# Fitting a nanobody to an acidic and hydrophobic site on a HicB-like antitoxin

This site mixes nonpolar side chains, which favor burial, with glutamates, which are costly to take out of water. A binder has to accommodate both on one surface. The target is a HicB-like antitoxin domain-containing protein from unclassified Candidatus Bathyarchaeota, and the binder is a 115-residue nanobody. All structures here are computed, so read every effect on binding as a prediction rather than a measurement.

Target sequence: MGGVMVKVKGLKLTVVLREEEEGGYSAQCLELPGCISEGETREETLANIREAIEGYLEAFPEELDQLMRKKELVGDNCLRSYHPFLGVKSLRL

Starting nanobody: QVQLVESGGGLVQAGGSLRLSCAASGFTSPPNIIYWYRQAPGKEREWVAAIITAIDKKEYADSVKGRFTISRDNAKNTVYLQMNSLKPEDTAVYYCYVFLRKKYWGQGTQVTVSA

Predicted complex (target, then binder):
């Protein structure tokens, strides 16, 4: 099954949640490379990824513009679209 | 303990340069996105620059484009802000910021640019 849909700034975005072995959850927004969050519960993690997405789009406004243009041209069906998370880069250094 | 530690601030004359560092430690994995913010006396904290470390994508506030450069050293888990052609209006406390489980702010480093 694919990701969970979240809405931010009028966009429908795909979030993949993972339960971590050490407890808690991580989330990745598939449309925004590098946009991740963590939390103790699924609900907290989803709230955190929403806030992370907002910060991401404020800092990278061209990404917002591209997503808004794509939404208008193609439509957004993020509940049907899922991609394997390429991995949180687990670089424990 | 998760820590963000800024350094490299100081007093410099207009037209000068400073290099700020943000050392991140205690994260289970390196942060994917690191932001720089600044706060001048009596003003709200404002965004300055950001880097998406995995894809080396960088963005800057219009007020600093062409003068500031953000970069990273993943081997040391450190992000830099090279500030050139400094102006008095760049005077502020500079903070690095990460949002994952919660909002992580460094202590800040003071940058003062004299006329």

Numbering runs sequentially along each chain, without an antibody scheme. Each variant is made from the reference, meaning the best design so far, and all changes are in the nanobody.

## CDR3 and the edge of CDR2

Modeling suggests that, with Arg101Phe, the binder loses affinity. In CDR3, Arg101 lies against target Glu38 and Gly39, forms a salt bridge with Glu40, and hydrogen-bonds through its backbone to Asn48. The variant has no reliable pose, but phenylalanine cannot pair with a carboxylate, which plausibly accounts for the loss. Arginine stays.

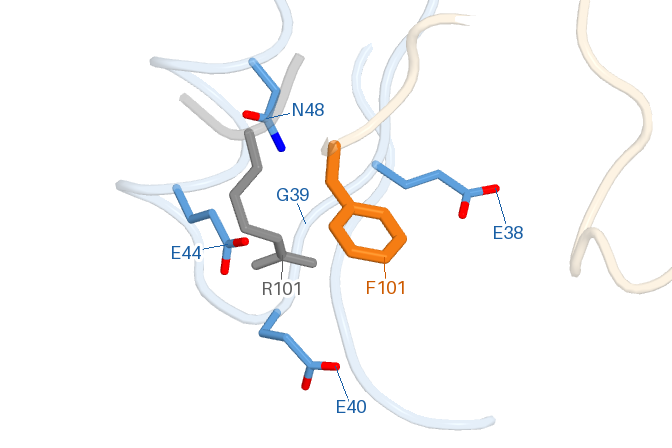
Arg101Phe, with the old side chain gray, the new one orange, and target Glu38, Gly39, Glu40 and Asn48 blue. The close-ups each come from a single predicted structure, whose polar contacts are dashed; the text goes by what most predictions agree on, which may be fewer bonds.

As a result of Ile55Thr/Leu100Ile, predicted affinity falls sharply. Ile55 in CDR2 only grazes target Pro33, whereas Leu100 rests on target Ile36 and shares a backbone hydrogen bond with Glu38. Isoleucine branches closer to the backbone and might disturb that arrangement, though the new contacts cannot be placed reliably. Neither change is kept.

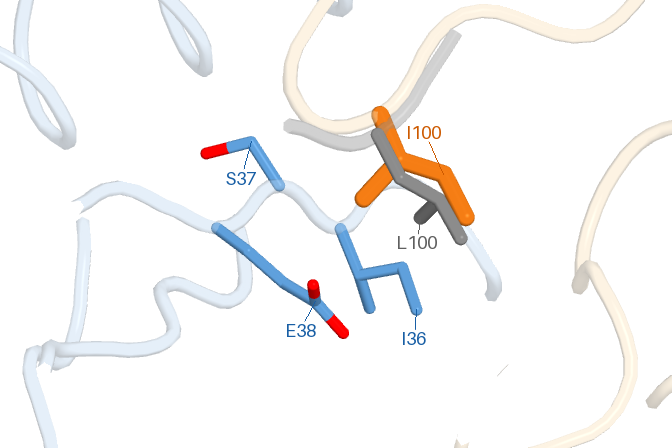
Leu100Ile beside target Ile36, Ser37 and Glu38.

## CDR1

Next to the reference, the Ser29Asn/Ile33Thr variant is predicted to bind worse. Ser29 has no lasting target contact, while Ile33 sits on target Gly34 and Tyr56. Threonine makes position 33 smaller and more polar, but without a trustworthy pose or separate tests, neither change can be blamed. Both are dropped.

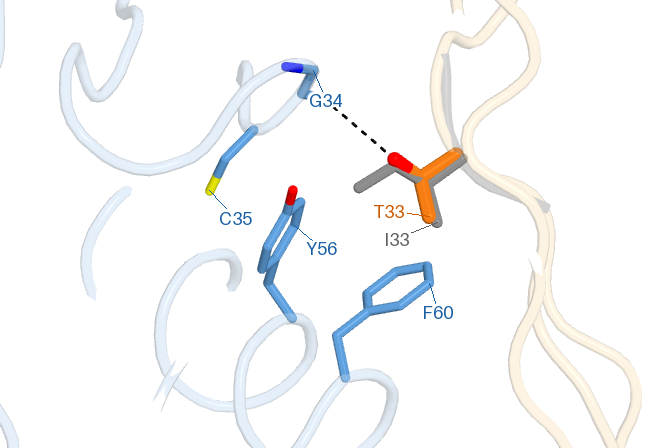
Ile33Thr with target Gly34, Cys35, Tyr56 and Phe60.

Predicted binding after Pro30Lys/Tyr35Val is reduced, so the starting design remains the reference. Pro30 makes no steady contact, and Tyr35 leans on target Ala59. Valine may fall short of that alanine, or removing proline may loosen the loop; the modeled complex is too uncertain to say.

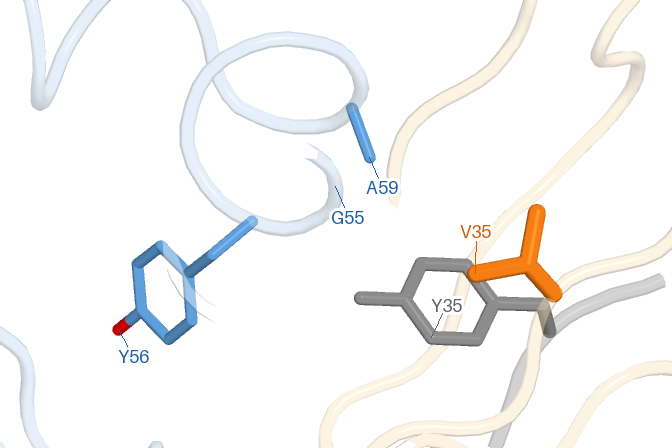
Tyr35Val near target Gly55, Tyr56 and Ala59.

Modeling suggests that, with Asn32Gln, the binder gains affinity. Both amides lie against target Gly34 and Ile36, so the contact partners do not explain the gain. Glutamine's extra methylene may simply let it settle more comfortably on the same patch. Gln32 enters the reference.

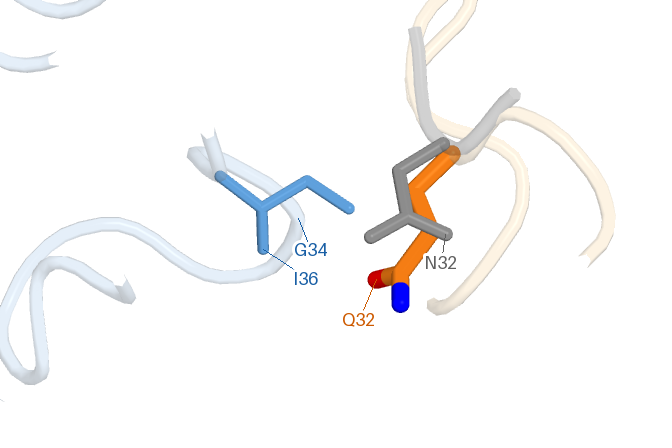
Asn32Gln against target Gly34 and Ile36.

## The loops facing the target's helical residues

As a result of Ile51Val/Phe99Trp, much predicted affinity is lost, and the pair is discarded. Binder Ile51 barely reaches target Phe60, but Phe99 nestles against target Asn48, Glu51 and Ala52. No dependable pose emerges. The larger indole may fit poorly where a phenyl ring sits, although the valine could contribute.

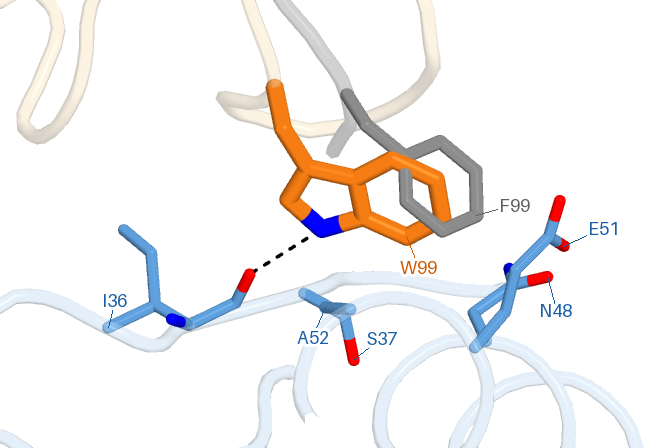
Phe99Trp among target Ile36, Asn48, Glu51 and Ala52.

Compared with the reference, Leu100Ala/Lys103His is expected to bind far worse. Alanine removes most of the side chain that covers target Ile36. Histidine, shorter than lysine and mostly neutral, is unlikely to preserve the salt bridge from Lys103 to target Glu51. Either could matter, and the variant's placement is unresolved. The reference stands.

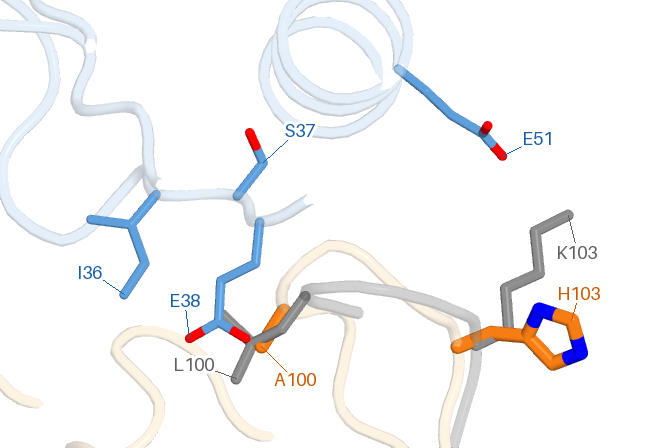
Leu100Ala/Lys103His laid onto the earlier design's pose, with target Ile36, Ser37, Glu38 and Glu51.

Computed binding after Ile33Phe/Glu59Tyr is greatly reduced. Ile33 contacts target Gly34 and Tyr56, and binder Glu59 lies along target Ala59 and Phe60. Adding aromatic rings at both positions may overcrowd surfaces that already meet, though there is no credible pose to check. Neither is retained.

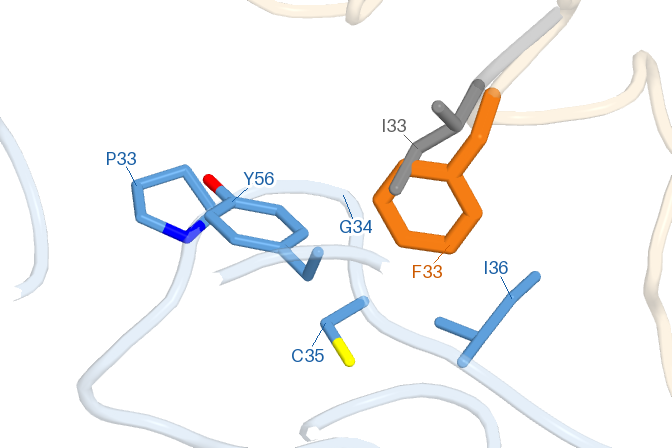
Ile33Phe laid onto the earlier design's pose, with target Pro33, Gly34, Ile36 and Tyr56.

## The aromatic patch and its surroundings

Modeling suggests that, with Ser29His/Ile52Val, affinity rises. His29 brushes target Glu20 and Glu38, where serine has no steady partner. In CDR2, Val52 keeps isoleucine's contacts with target Tyr56 and Phe60 despite being smaller. The gain could reflect new reach, an easier fit against the rings, or both. The pair is carried forward.

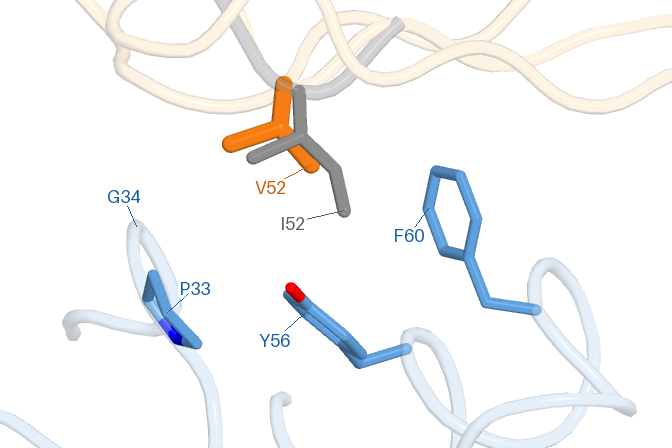
Ile52Val with target Pro33, Gly34, Tyr56 and Phe60.

As a result of Gln32Asn/Lys102Glu, predicted affinity drops steeply. Position 32 still touches target Gly34 and Ile36, and neither residue at 102 has a steady contact, so the contacts offer little explanation. The reversion undoes an earlier gain, and turning a positive charge negative may add repulsion from this acidic site. Gln32 and Lys102 stay.

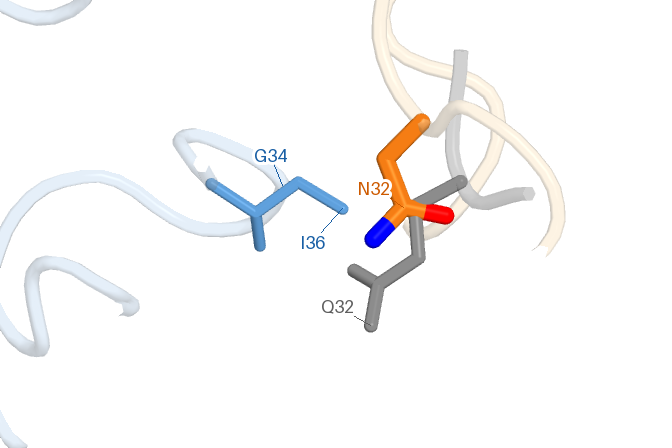
Gln32Asn beside target Gly34 and Ile36.

Next to the reference, the Ala54Val/Lys57Leu variant is predicted to bind better. Val54 lightly touches target Pro33 and Gly34, where alanine has no steady contact. Leu57 gives up lysine's salt bridge to target Glu63 but lies against both that residue and Phe60. Nonpolar coverage may be worth more here than the ion pair, although the changes are not separated. Both join the reference.

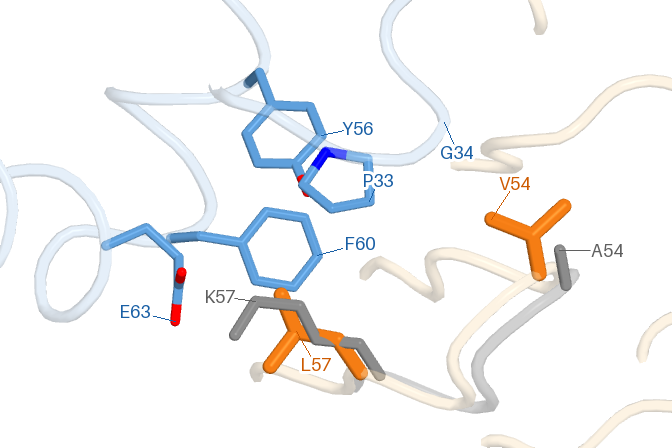
Ala54Val/Lys57Leu with target Pro33, Gly34, Tyr56, Phe60 and Glu63.

Predicted binding after Ile33Thr/Leu57Lys is about unchanged, and the reference stays. Thr33 trades packing against target Gly34 and Tyr56 for a hydrogen bond to the Gly34 backbone. Lys57 still touches target Phe60 and recovers the Glu63 salt bridge. These polar interactions may repay the lost packing, which cautions against blaming threonine alone for the Ser29Asn/Ile33Thr result.

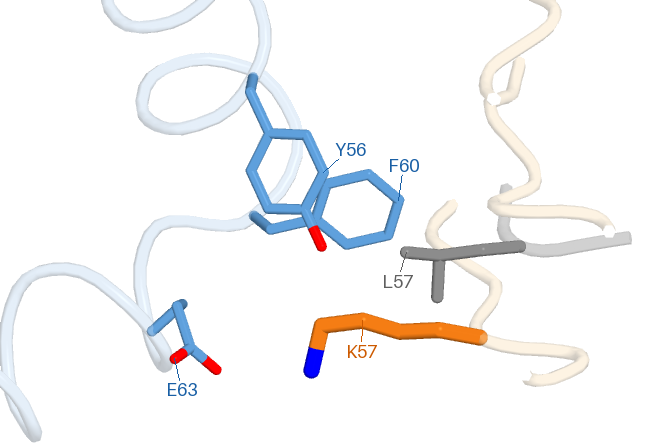
Leu57Lys near target Tyr56, Phe60 and Glu63.

## Across the three loops

Modeling suggests that, with Lys103Met, the binder loses a great deal of affinity. The salt bridge to target Glu51 disappears, and methionine merely skims target Arg92. Elsewhere, binder Trp47 leaves target Ala59, while Leu100 and Arg101 lose hydrogen bonds to the target backbone at Glu38 and Gly39. New contacts from His29 to target Glu20 and from Val54 to target Pro33 do not compensate. Since methionine is similar in size but uncharged, the ion pair probably helps position CDR3 as a whole. Lysine stays.

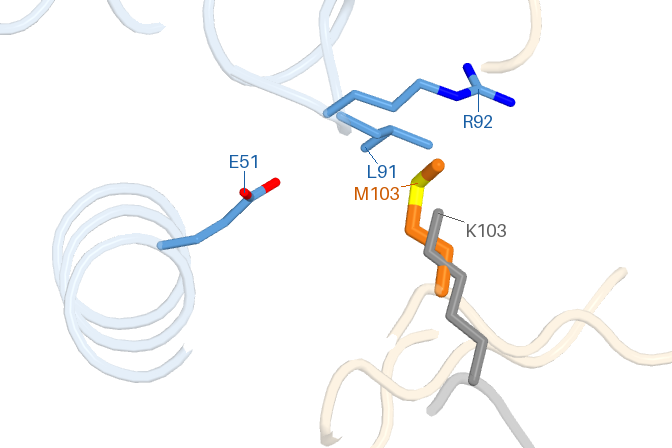
Lys103Met with target Glu51, Leu91 and Arg92.

As a result of Thr28Arg/Ile33Val, predicted affinity is gained. Thr28 has no steady partner, but Arg28 lies along target Glu20 and hydrogen-bonds to the Gly23 backbone. Val33 keeps target Tyr56 and releases Gly34. Meanwhile, His29 gains a hydrogen bond to target Glu20, and Arg101 loses its bond to the Gly39 backbone. A long cationic side chain should suit this acidic edge, though valine may share the credit. Both are carried forward.

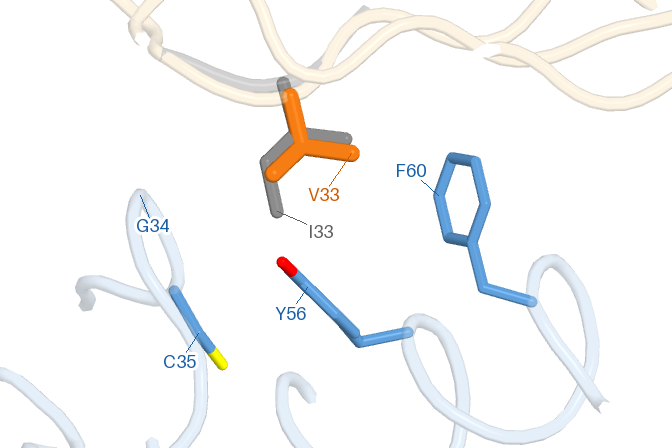
Ile33Val with target Gly34, Cys35, Tyr56 and Phe60.

Next to the reference, Ile55Thr is expected to bind about equally well. Either side chain rests on target Pro33, although the variant loses a contact that Leu57 now makes with target Tyr56. Ile55 is retained. This tolerance points toward Leu100Ile as the trouble in Ile55Thr/Leu100Ile, with the caveat that the surrounding sequence differs.

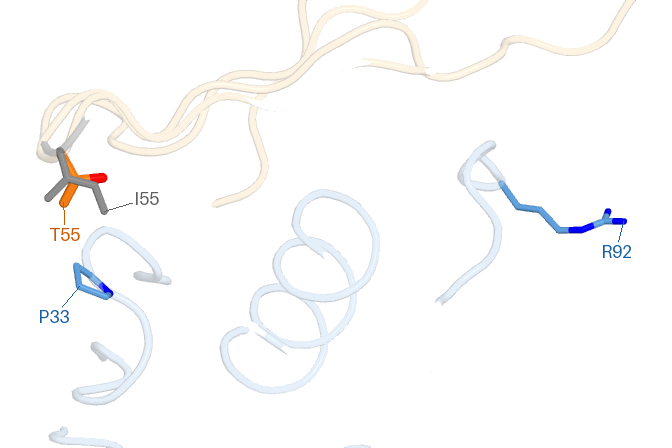
Ile55Thr near target Pro33 and Arg92.

Computed binding after Leu57Arg/Phe99Trp is much weaker. Arg57 keeps target Phe60 and pairs with Glu63, but loses Tyr56. Trp99 retains contact with target Asn48, Glu51 and Ala52 and adds a hydrogen bond to the Asn48 backbone, yet the salt bridge from Lys103 to Glu51 is lost. Both variants containing Trp99 fare badly, suggesting that the bigger ring disrupts this region, though it is never tested alone. Neither change is kept.

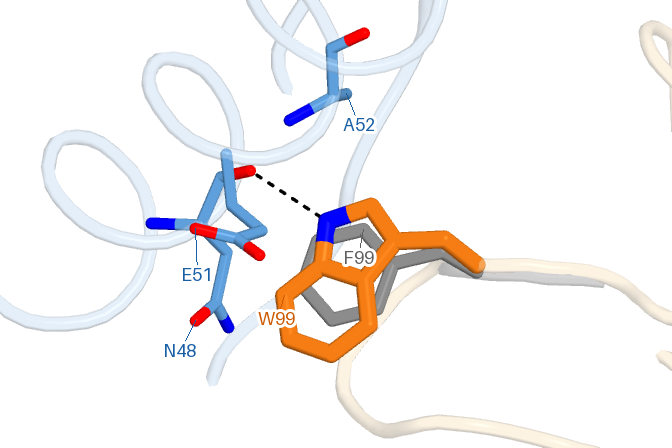
Phe99Trp against target Asn48, Glu51 and Ala52.

## The whole interface

The best design overall carries Thr28Arg/Ser29His/Asn32Gln/Ile33Val/Ile52Val/Ala54Val/Lys57Leu. It is predicted to bind far better than the start, with a confidently modeled interface.

Final nanobody: QVQLVESGGGLVQAGGSLRLSCAASGFRHPPQVIYWYRQAPGKEREWVAAIVTVIDLKEYADSVKGRFTISRDNAKNTVYLQMNSLKPEDTAVYYCYVFLRKKYWGQGTQVTVSA

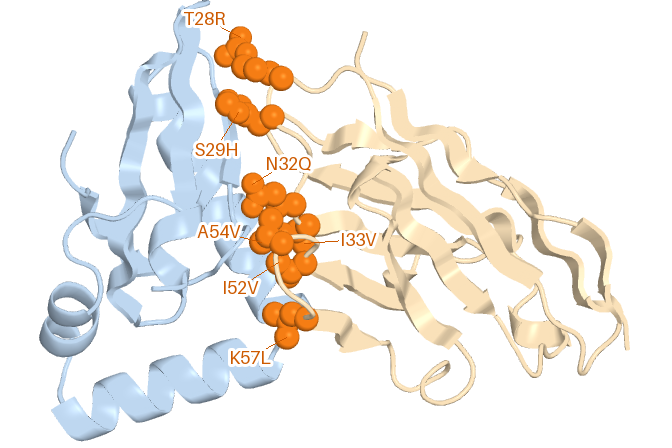
The final complex, with the target pale blue, the binder pale orange, and side chains that differ from the start as orange spheres.

The predictions favor positive charge facing target Glu40 and Glu51, supplied by binder Arg101 and Lys103, each supported by a change made alone. Beside them, they favor Phe99 against the target helix and Leu100 on target Ile36. In CDR1, glutamine is preferred to asparagine at 32, while Arg28 and His29, each introduced with another change, offer hydrogen bonds around target Glu20.

Over target Tyr56 and Phe60, the favored design uses modest aliphatic side chains: Val33, Val52 and Leu57. Binder Tyr35, Trp47 and Glu59 cover the adjacent target Ala59, and position 55 accepts isoleucine or threonine.

The models argue most directly against removing the charge at 101 or, especially, 103. On the less certain evidence of paired changes, they also discourage larger rings at 33, 59 or 99, shortening Tyr35, trimming or rebranching Leu100, and placing an acid at 102.